Student: The target is a DJ-1/PfpI domain-containing protein from an Anaerolineae bacterium: MAYVFVLWSDGFDEKVASIFVTELRDAGLLVKMVGLTTQHTSGFHGLVLVPDLTLDQALPLAPSTLCLIIPSISRWSNRLNNDPRVFRFIEQAHLNQAIFVVGQQDAMSQVDLKWPMLIGENIVVYPDDEYIITFARRLARRLSKMIS

The starting nanobody, numbered sequentially along its chain, is: EVQLVESGGGLVQPGGSLRLSCAASGFPFGLFGMAWFRQAPGKEREGVSGINTLQDTTYYADSVKGRFTISSDNAKNTVYLQMNSLRPEDTAVYYCARLYNNGVPTVRPSQVAYWGKGTLVTVSS

Predicted starting complex, target first:
């Protein structure tokens, strides 16, 4: 079973998260939103999204990751950098050839990042809001081809 | 394992045309930037063209604009380089490359995750 995970935490972009969840589910992909905290959190625009799973619930599923989507705005990077459970989730997904989908402000122009396993190989960068729906639909087609 | 296999190289007269193909396997085709590089004898490998089908963007080096066209066929997991109006200075080994992400604003060797074996193009009278 192959999962698409969308990470969710305070200050993330709820527009981007919602578009990826809805468009990829409409394409028949198994999509789970994963909350990095146990508390309900507001996105950057003030909307509270309720995740499907906690991080602890998602951790055993990390080896089954097809694609991991991180709809962050770069100010939140402390949670990604400082929570060893997040690091373990990302590492397990990477070891299993997951595709990582990140925003332009988080884009891996940086070979010096704390997460060298995310540098260079399986990173896909999503565009600005204006084009995000078309991008999500194209991504869904490519991911569906990988599992058929 | 990632494999990139180039074909279509050969000897051609100045002003002629060639079409290079790159068959890709071992990764999800169409999610990442794909590119063509070339290396002439005694020179460093240089970016020729790049393509990203998720965002419909292409890149061409100034020396090939208007003469070369990059394209892809996602159903066949293949990238093409159509080379028209060939010149002796286009003589090089041409390499297919998969970039480390889907960006192709410029095409530089530091962006390459995987290289193909190369195919020789010789433009000579």
């Amino acid at each position: 079973m192959a999962y698409v995970f969308v990470l969710w935490s305070d200050g993330f972009d709820e527009k981007v998260a919602s578009i990826f969840v809805t468009e990829l589910r409409d394409a028949g992909l198994l999509v789970k939103m994963v909350g990095l905290t146990t508390q309900h959190t507001s996105g950057f625009h003030g909307l509270v999204l309720v995740p499907d799973l906690t991080l602890d619930q998602a951790l055993p599923l990390a080896p089954s990751t097809l694609c991991l989507i991180i709809p962050s705005i770069s100010r939140w990077s402390n949670r990604l950098n400082n929570d060893p459970r997040v690091f373990r989730f990302i590492e397990q997904a990477h070891l299993n050839q997951a595709i990582f989908v990140v925003g332009q402000q988080d884009a891996m122009s940086q070979v010096d990042l704390k997460w060298p396993m995310l540098i260079g190989e399986n990173i896909v960068v999503y565009p600005d809001d204006e084009y995000i729906i078309t991008f999500a639909r194209r991504l869904a087609r490519r991911l569906s081809k990988m599992i058929s | 394992e990632v494999q990139l296999v180039e074909s279509g190289g050969g000897l051609v007269q100045p002003g002629g045309s060639l079409r290079l193909s790159c068959a890709a396997s071992g990764f999800p085709f169409g999610l990442f930037g794909m590119a063509w590089f070339r290396q002439a004898p005694g020179k460093e490998r240089e970016g020729v063209s790049g393509i990203n089908t998720l965002q419909d963007t292409t890149y061409y080096a100034d020396s090939v604009k208007g003469r070369f066209t990059i394209s892809s066929d996602n159903a066949k997991n293949t990238v093409y380089l159509q080379m028209n109006s060939l010149r002796p200075e286009d003589t090089a080994v041409y390499y297919c490359a998969r970039l480390y992400n889907n960006g192709v604003p410029t095409v530089r060797p530091s962006q390459v995750a995987y290289w193909g074996k190369g195919t020789l193009v010789t433009v000579s009278s």

Tutor: All structures and binding changes here are computed predictions, with no measurement to confirm them.

Student: What does R98S in the nanobody's CDR3 do?

Tutor: Predicted binding is greatly reduced. Arg98 hydrogen-bonds to the backbone of the target's Glu121, and serine is probably too short to reach it. The variant has no reliable bound model, so the starting sequence remains the working design.

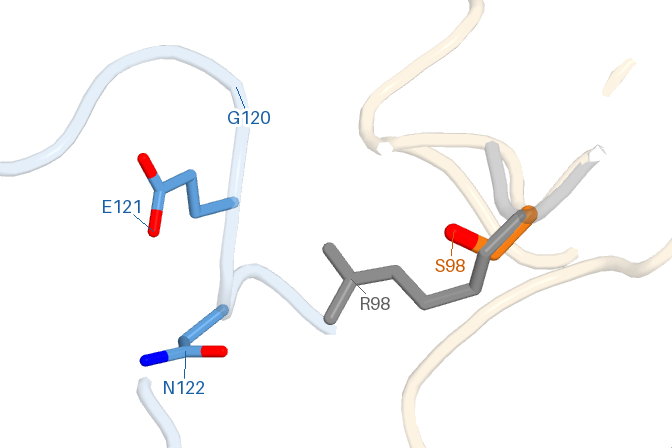
R98S overlaid on the earlier pose near Gly120, Glu121 and Asn122, with the old side chain gray, the new one orange and target residues blue. Each close-up shows one of several predicted models, with close polar atoms joined by dashes; a bond that most other predictions lack is treated as absent in the text.

Student: And T53S with L54T, in CDR2?

Tutor: Predicted affinity is much lower. Thr53 hydrogen-bonds to the target's Arg142, while Leu54 rests against Phe135 and Arg138 and bonds to the latter through its backbone. Both replacements remove nonpolar surface, which may matter, but no dependable pose emerges.

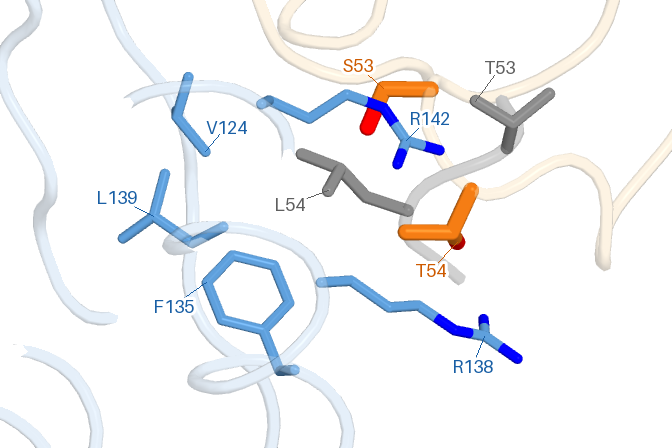
T53S and L54T overlaid on the earlier pose near Phe135, Arg138 and Arg142.

Student: What about Y100T and A113I in CDR3?

Tutor: Predicted binding is improved. Tyr100 lies against the target's Gly120, whereas Thr100 only grazes that loop. Ala113 has no stable contact, but Ile113 packs against Glu121, and the binder's Gly30 gains a backbone hydrogen bond to Arg142. This variant cannot divide the credit, and both mutations enter the working design.

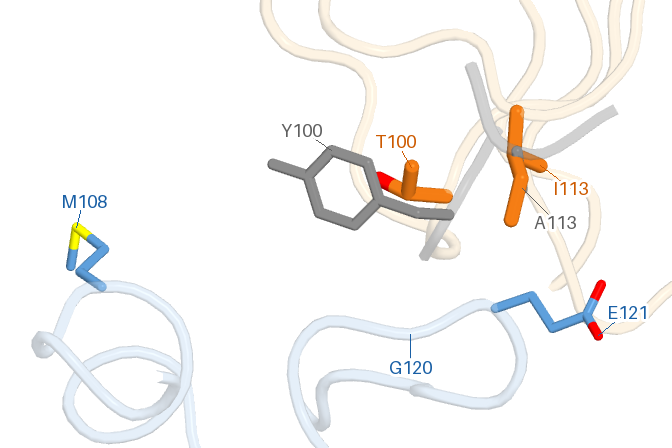
Y100T and A113I beside the target's Met108, Gly120 and Glu121.

Student: How does L31E with T53Y fare?

Tutor: The predicted effect is strongly negative. Leu31 in CDR1 sits against the target's Ile99 and Arg142, and Thr53 now just brushes Arg142. Glutamate may put charge on a greasy surface, or tyrosine may crowd it. Without a trustworthy pose, either is only an inference.

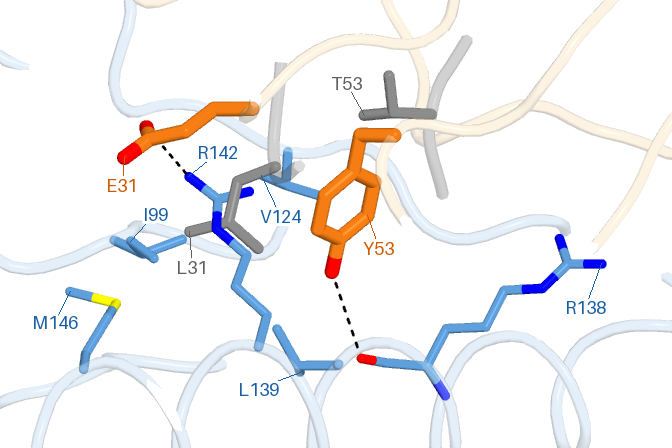
L31E and T53Y near the target's Ile99, Leu139 and Arg142.

Student: What if L54W is made alone?

Tutor: Predicted affinity falls sharply, and the complex cannot be modelled with confidence. Tryptophan is hydrophobic too, but its broad, rigid rings probably do not fit where leucine meets the target's Phe135 and Arg138.

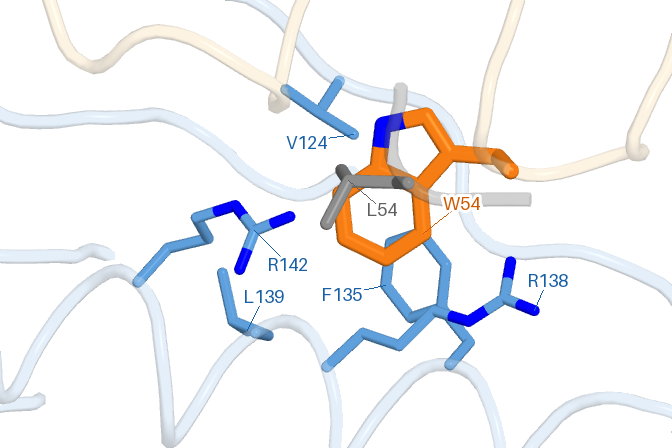
L54W among the target's Val124, Phe135, Arg138 and Leu139.

Student: And I113Q?

Tutor: Predicted binding is much reduced, with no settled pose. Although the target's Glu121 is charged, its side chain has a nonpolar stretch. Isoleucine may cover that in a way flexible, polar glutamine does not.

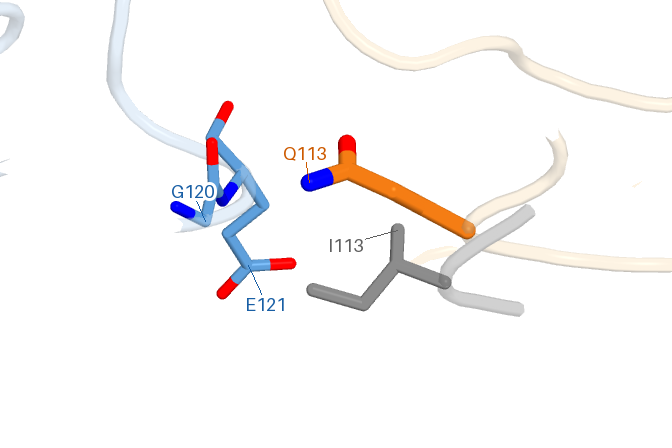
I113Q next to the target's Gly120 and Glu121.

Student: What happens with D56V in CDR2?

Tutor: Predicted affinity is far lower. Asp56 forms a salt bridge with the target's Arg138, which uncharged valine cannot supply. That loss is the likely cause, though the variant's placement is uncertain.

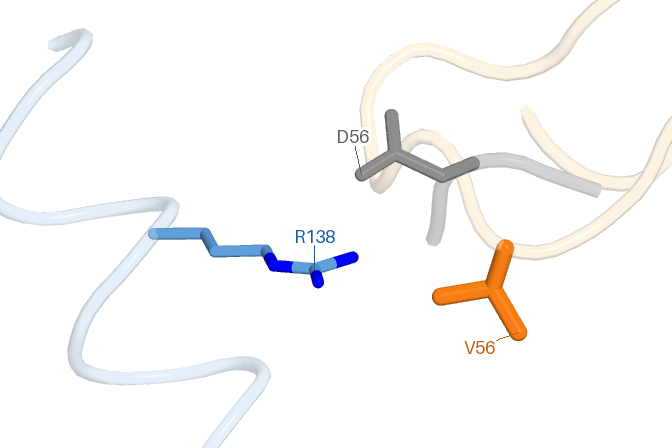
D56V overlaid on the earlier pose beside Arg138.

Student: How about L54D with Y114N?

Tutor: The pair has a large negative predicted effect and no credible pose. Aspartate brings charge to Leu54's place against the target's Phe135. In CDR3, Tyr114 both hydrogen-bonds to Glu121 and packs against it, and asparagine probably lacks the reach. Either could be responsible.

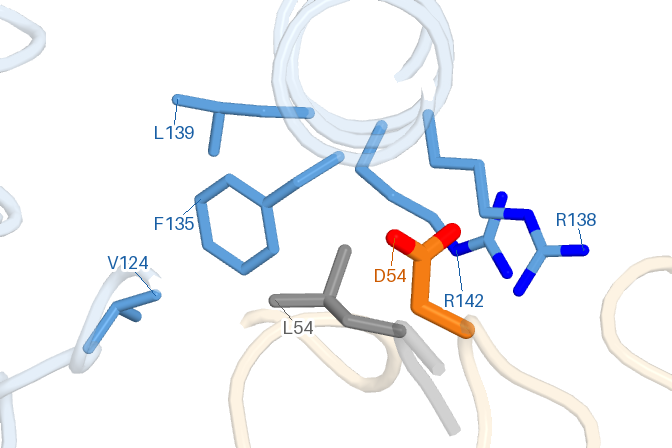
L54D overlaid on the earlier pose near Phe135, Arg138 and Leu139.

Student: What does reverting position 113 with I113A do?

Tutor: Predicted binding is reduced. Alanine loses the packing against the target's Glu121, and the bond from the binder's Gly30 to Arg142 also disappears. Since Thr100 is still present, this shows that Ile113 itself contributes, perhaps by steadying how the nanobody sits. It stays in the working design.

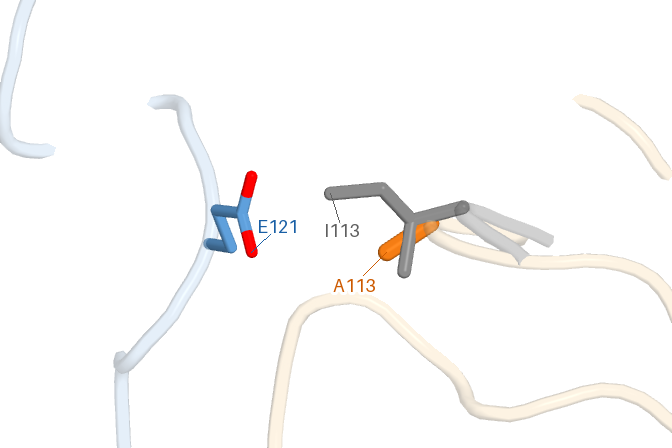
I113A beside the target's Glu121.

Student: And G30Q with F32L in CDR1?

Tutor: Predicted affinity drops steeply, leaving no reliable model. Gly30 bonds through its backbone to the target's Arg142, and Phe32 lies against Ile99 and Asn122. Glutamine might restrict a backbone shape that glycine allows, or leucine might underfill the ring's space.

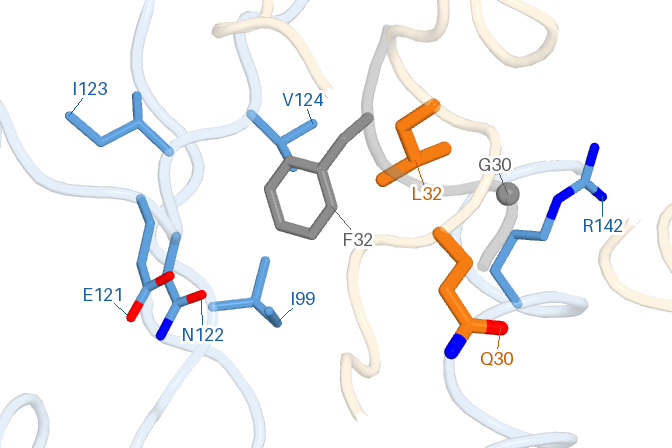
G30Q and F32L overlaid on the earlier pose near Ile99, Asn122 and Arg142.

Student: What comes of N101Y with I113H in CDR3?

Tutor: The predicted effect is heavily negative. Asn101 touches the target's Ile123, and Ile113 covers Glu121, but the variant's contacts cannot be established. Given the other replacements at 113, histidine could account for the loss, so this says little about tyrosine at 101.

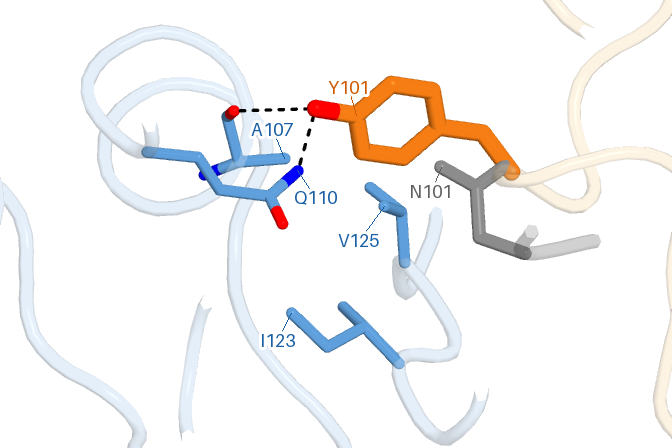
N101Y near the target's Ala107, Gln110, Ile123 and Val125.

Student: And L54N with I113M?

Tutor: Predicted binding is reduced by a wide margin, again without a firm pose. Asparagine is near leucine's size but polar, plausibly a poor partner for the target's Phe135. Methionine is nonpolar but lacks the branched shape isoleucine presents to Glu121. Their effects cannot be separated.

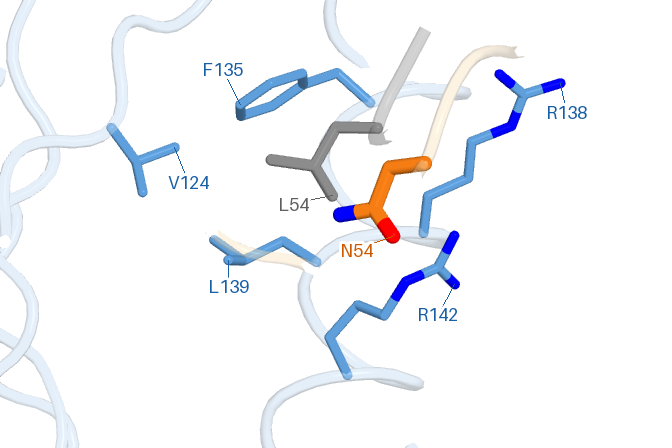
L54N overlaid on the earlier pose near Val124, Phe135 and Arg138.

Student: What about N101W alone?

Tutor: Predicted affinity is much higher. Where asparagine touches only the target's Ile123, tryptophan spreads across Ala107, Met108, Ile123 and Val125, and burying this nonpolar patch probably drives the gain. The binder's Leu54 also picks up Val124 and Leu139, while its Asn102 gives up both packing and a hydrogen bond with Val125. Trp101 joins the working design.

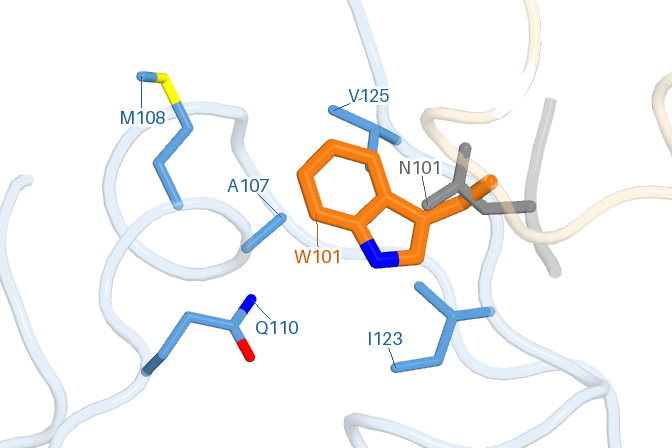
N101W with the target's Ala107, Met108, Ile123 and Val125.

Student: How do F29Y and L31Y in CDR1 fare?

Tutor: Predicted binding is greatly reduced, and the pose is unresolved. Phe29 scarcely meets the target's Arg142, so an added hydroxyl might act through the loop's own shape. Tyrosine could also be too bulky for Leu31's place against Ile99 and Arg142.

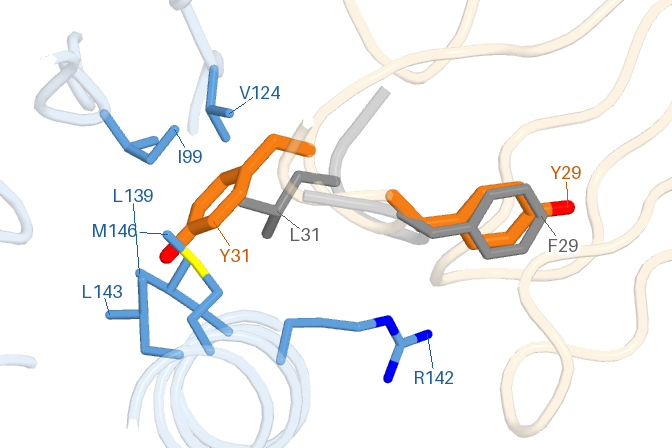
F29Y and L31Y overlaid on the earlier pose near Ile99, Arg142 and Met146.

Student: And L54F with Y114N?

Tutor: Predicted affinity is far lower, with no convincing complex. Leu54 now nestles among the target's Val124, Phe135, Arg138 and Leu139, where a flat ring may fit badly. The variant also removes the tyrosine that holds Glu121, so neither mutation can be singled out.

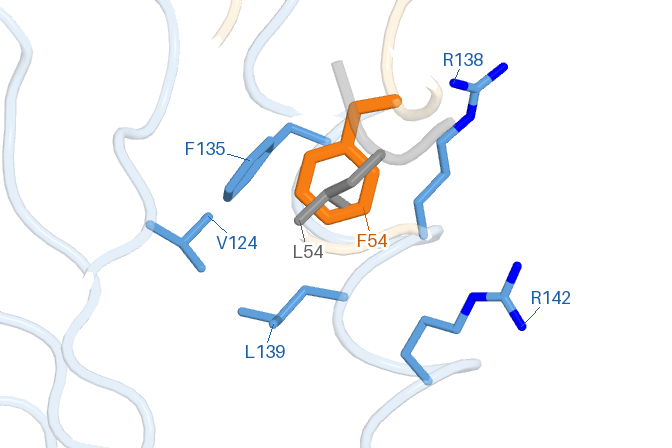
L54F among the target's Val124, Phe135, Arg138 and Leu139.

Student: What about F29L with L54A?

Tutor: The predicted effect is strongly negative, and no clear pose is found. Alanine would leave much of Leu54's space by the target's Phe135 and Leu139 empty. Phe29 hardly contacts the target, but shrinking it could still disturb CDR1.

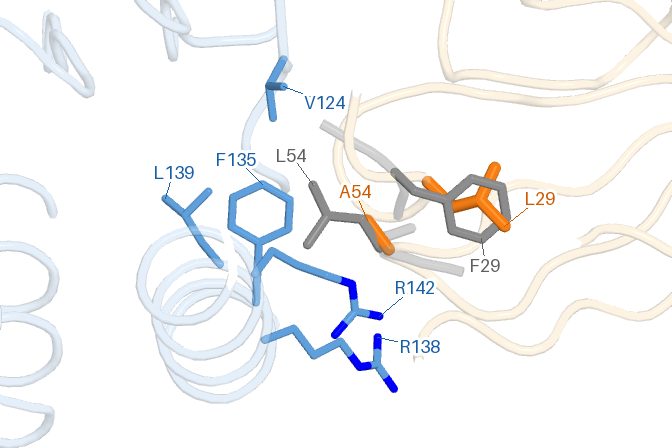
F29L and L54A overlaid on the earlier pose near Phe135, Leu139 and Arg142.

Student: What does Y114F do?

Tutor: It greatly reduces predicted binding. Phenylalanine keeps the ring but lacks the hydroxyl, which suggests that Tyr114's hydrogen bond to the target's Glu121 matters beyond its packing. There is no dependable model to confirm that.

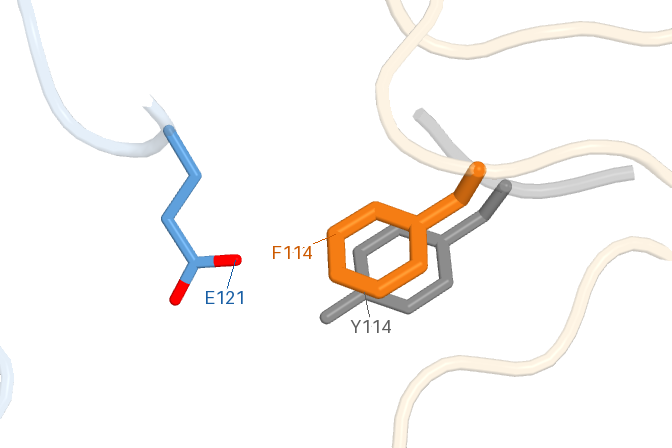
Y114F beside the target's Glu121.

Student: Which design is best overall?

Tutor: The one carrying Y100T, N101W and A113I, which has a confidently modelled interface and much higher predicted affinity than the start: EVQLVESGGGLVQPGGSLRLSCAASGFPFGLFGMAWFRQAPGKEREGVSGINTLQDTTYYADSVKGRFTISSDNAKNTVYLQMNSLRPEDTAVYYCARLTWNGVPTVRPSQVIYWGKGTLVTVSS

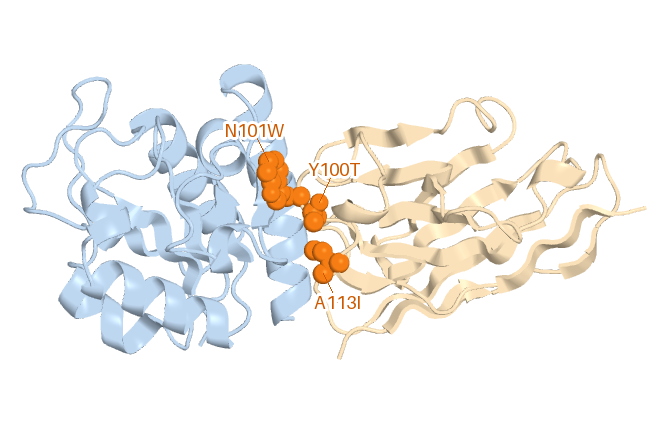
The final complex, with the target pale blue, the binder pale orange and side chains that differ from the start as orange spheres.

Student: So what does this target want from a binder?

Tutor: The predictions favor nonpolar side chains shaped to their sites, alongside specific polar partners. Tryptophan at binder position 101 covers the target's Ala107, Met108, Ile123 and Val125. Around the target's Glu121, they favor Arg98 reaching its backbone, Tyr114 offering a hydroxyl and branched Ile113 packing against it. The target's Arg138 calls for the negative charge of Asp56, with Leu54 filling the space by Phe135 and Leu139.

The binder's Gly30, Leu31, Phe32 and Thr53 line the surface around Ile99 and Arg142 and seem worth keeping, though they are changed only in pairs. Thr100 is compatible, with no demonstrated benefit of its own. The predictions argue against shortening Arg98, neutralizing Asp56, removing Tyr114's hydroxyl, making position 113 small or polar, or adding bulk indiscriminately: tryptophan suits position 101, but not 54.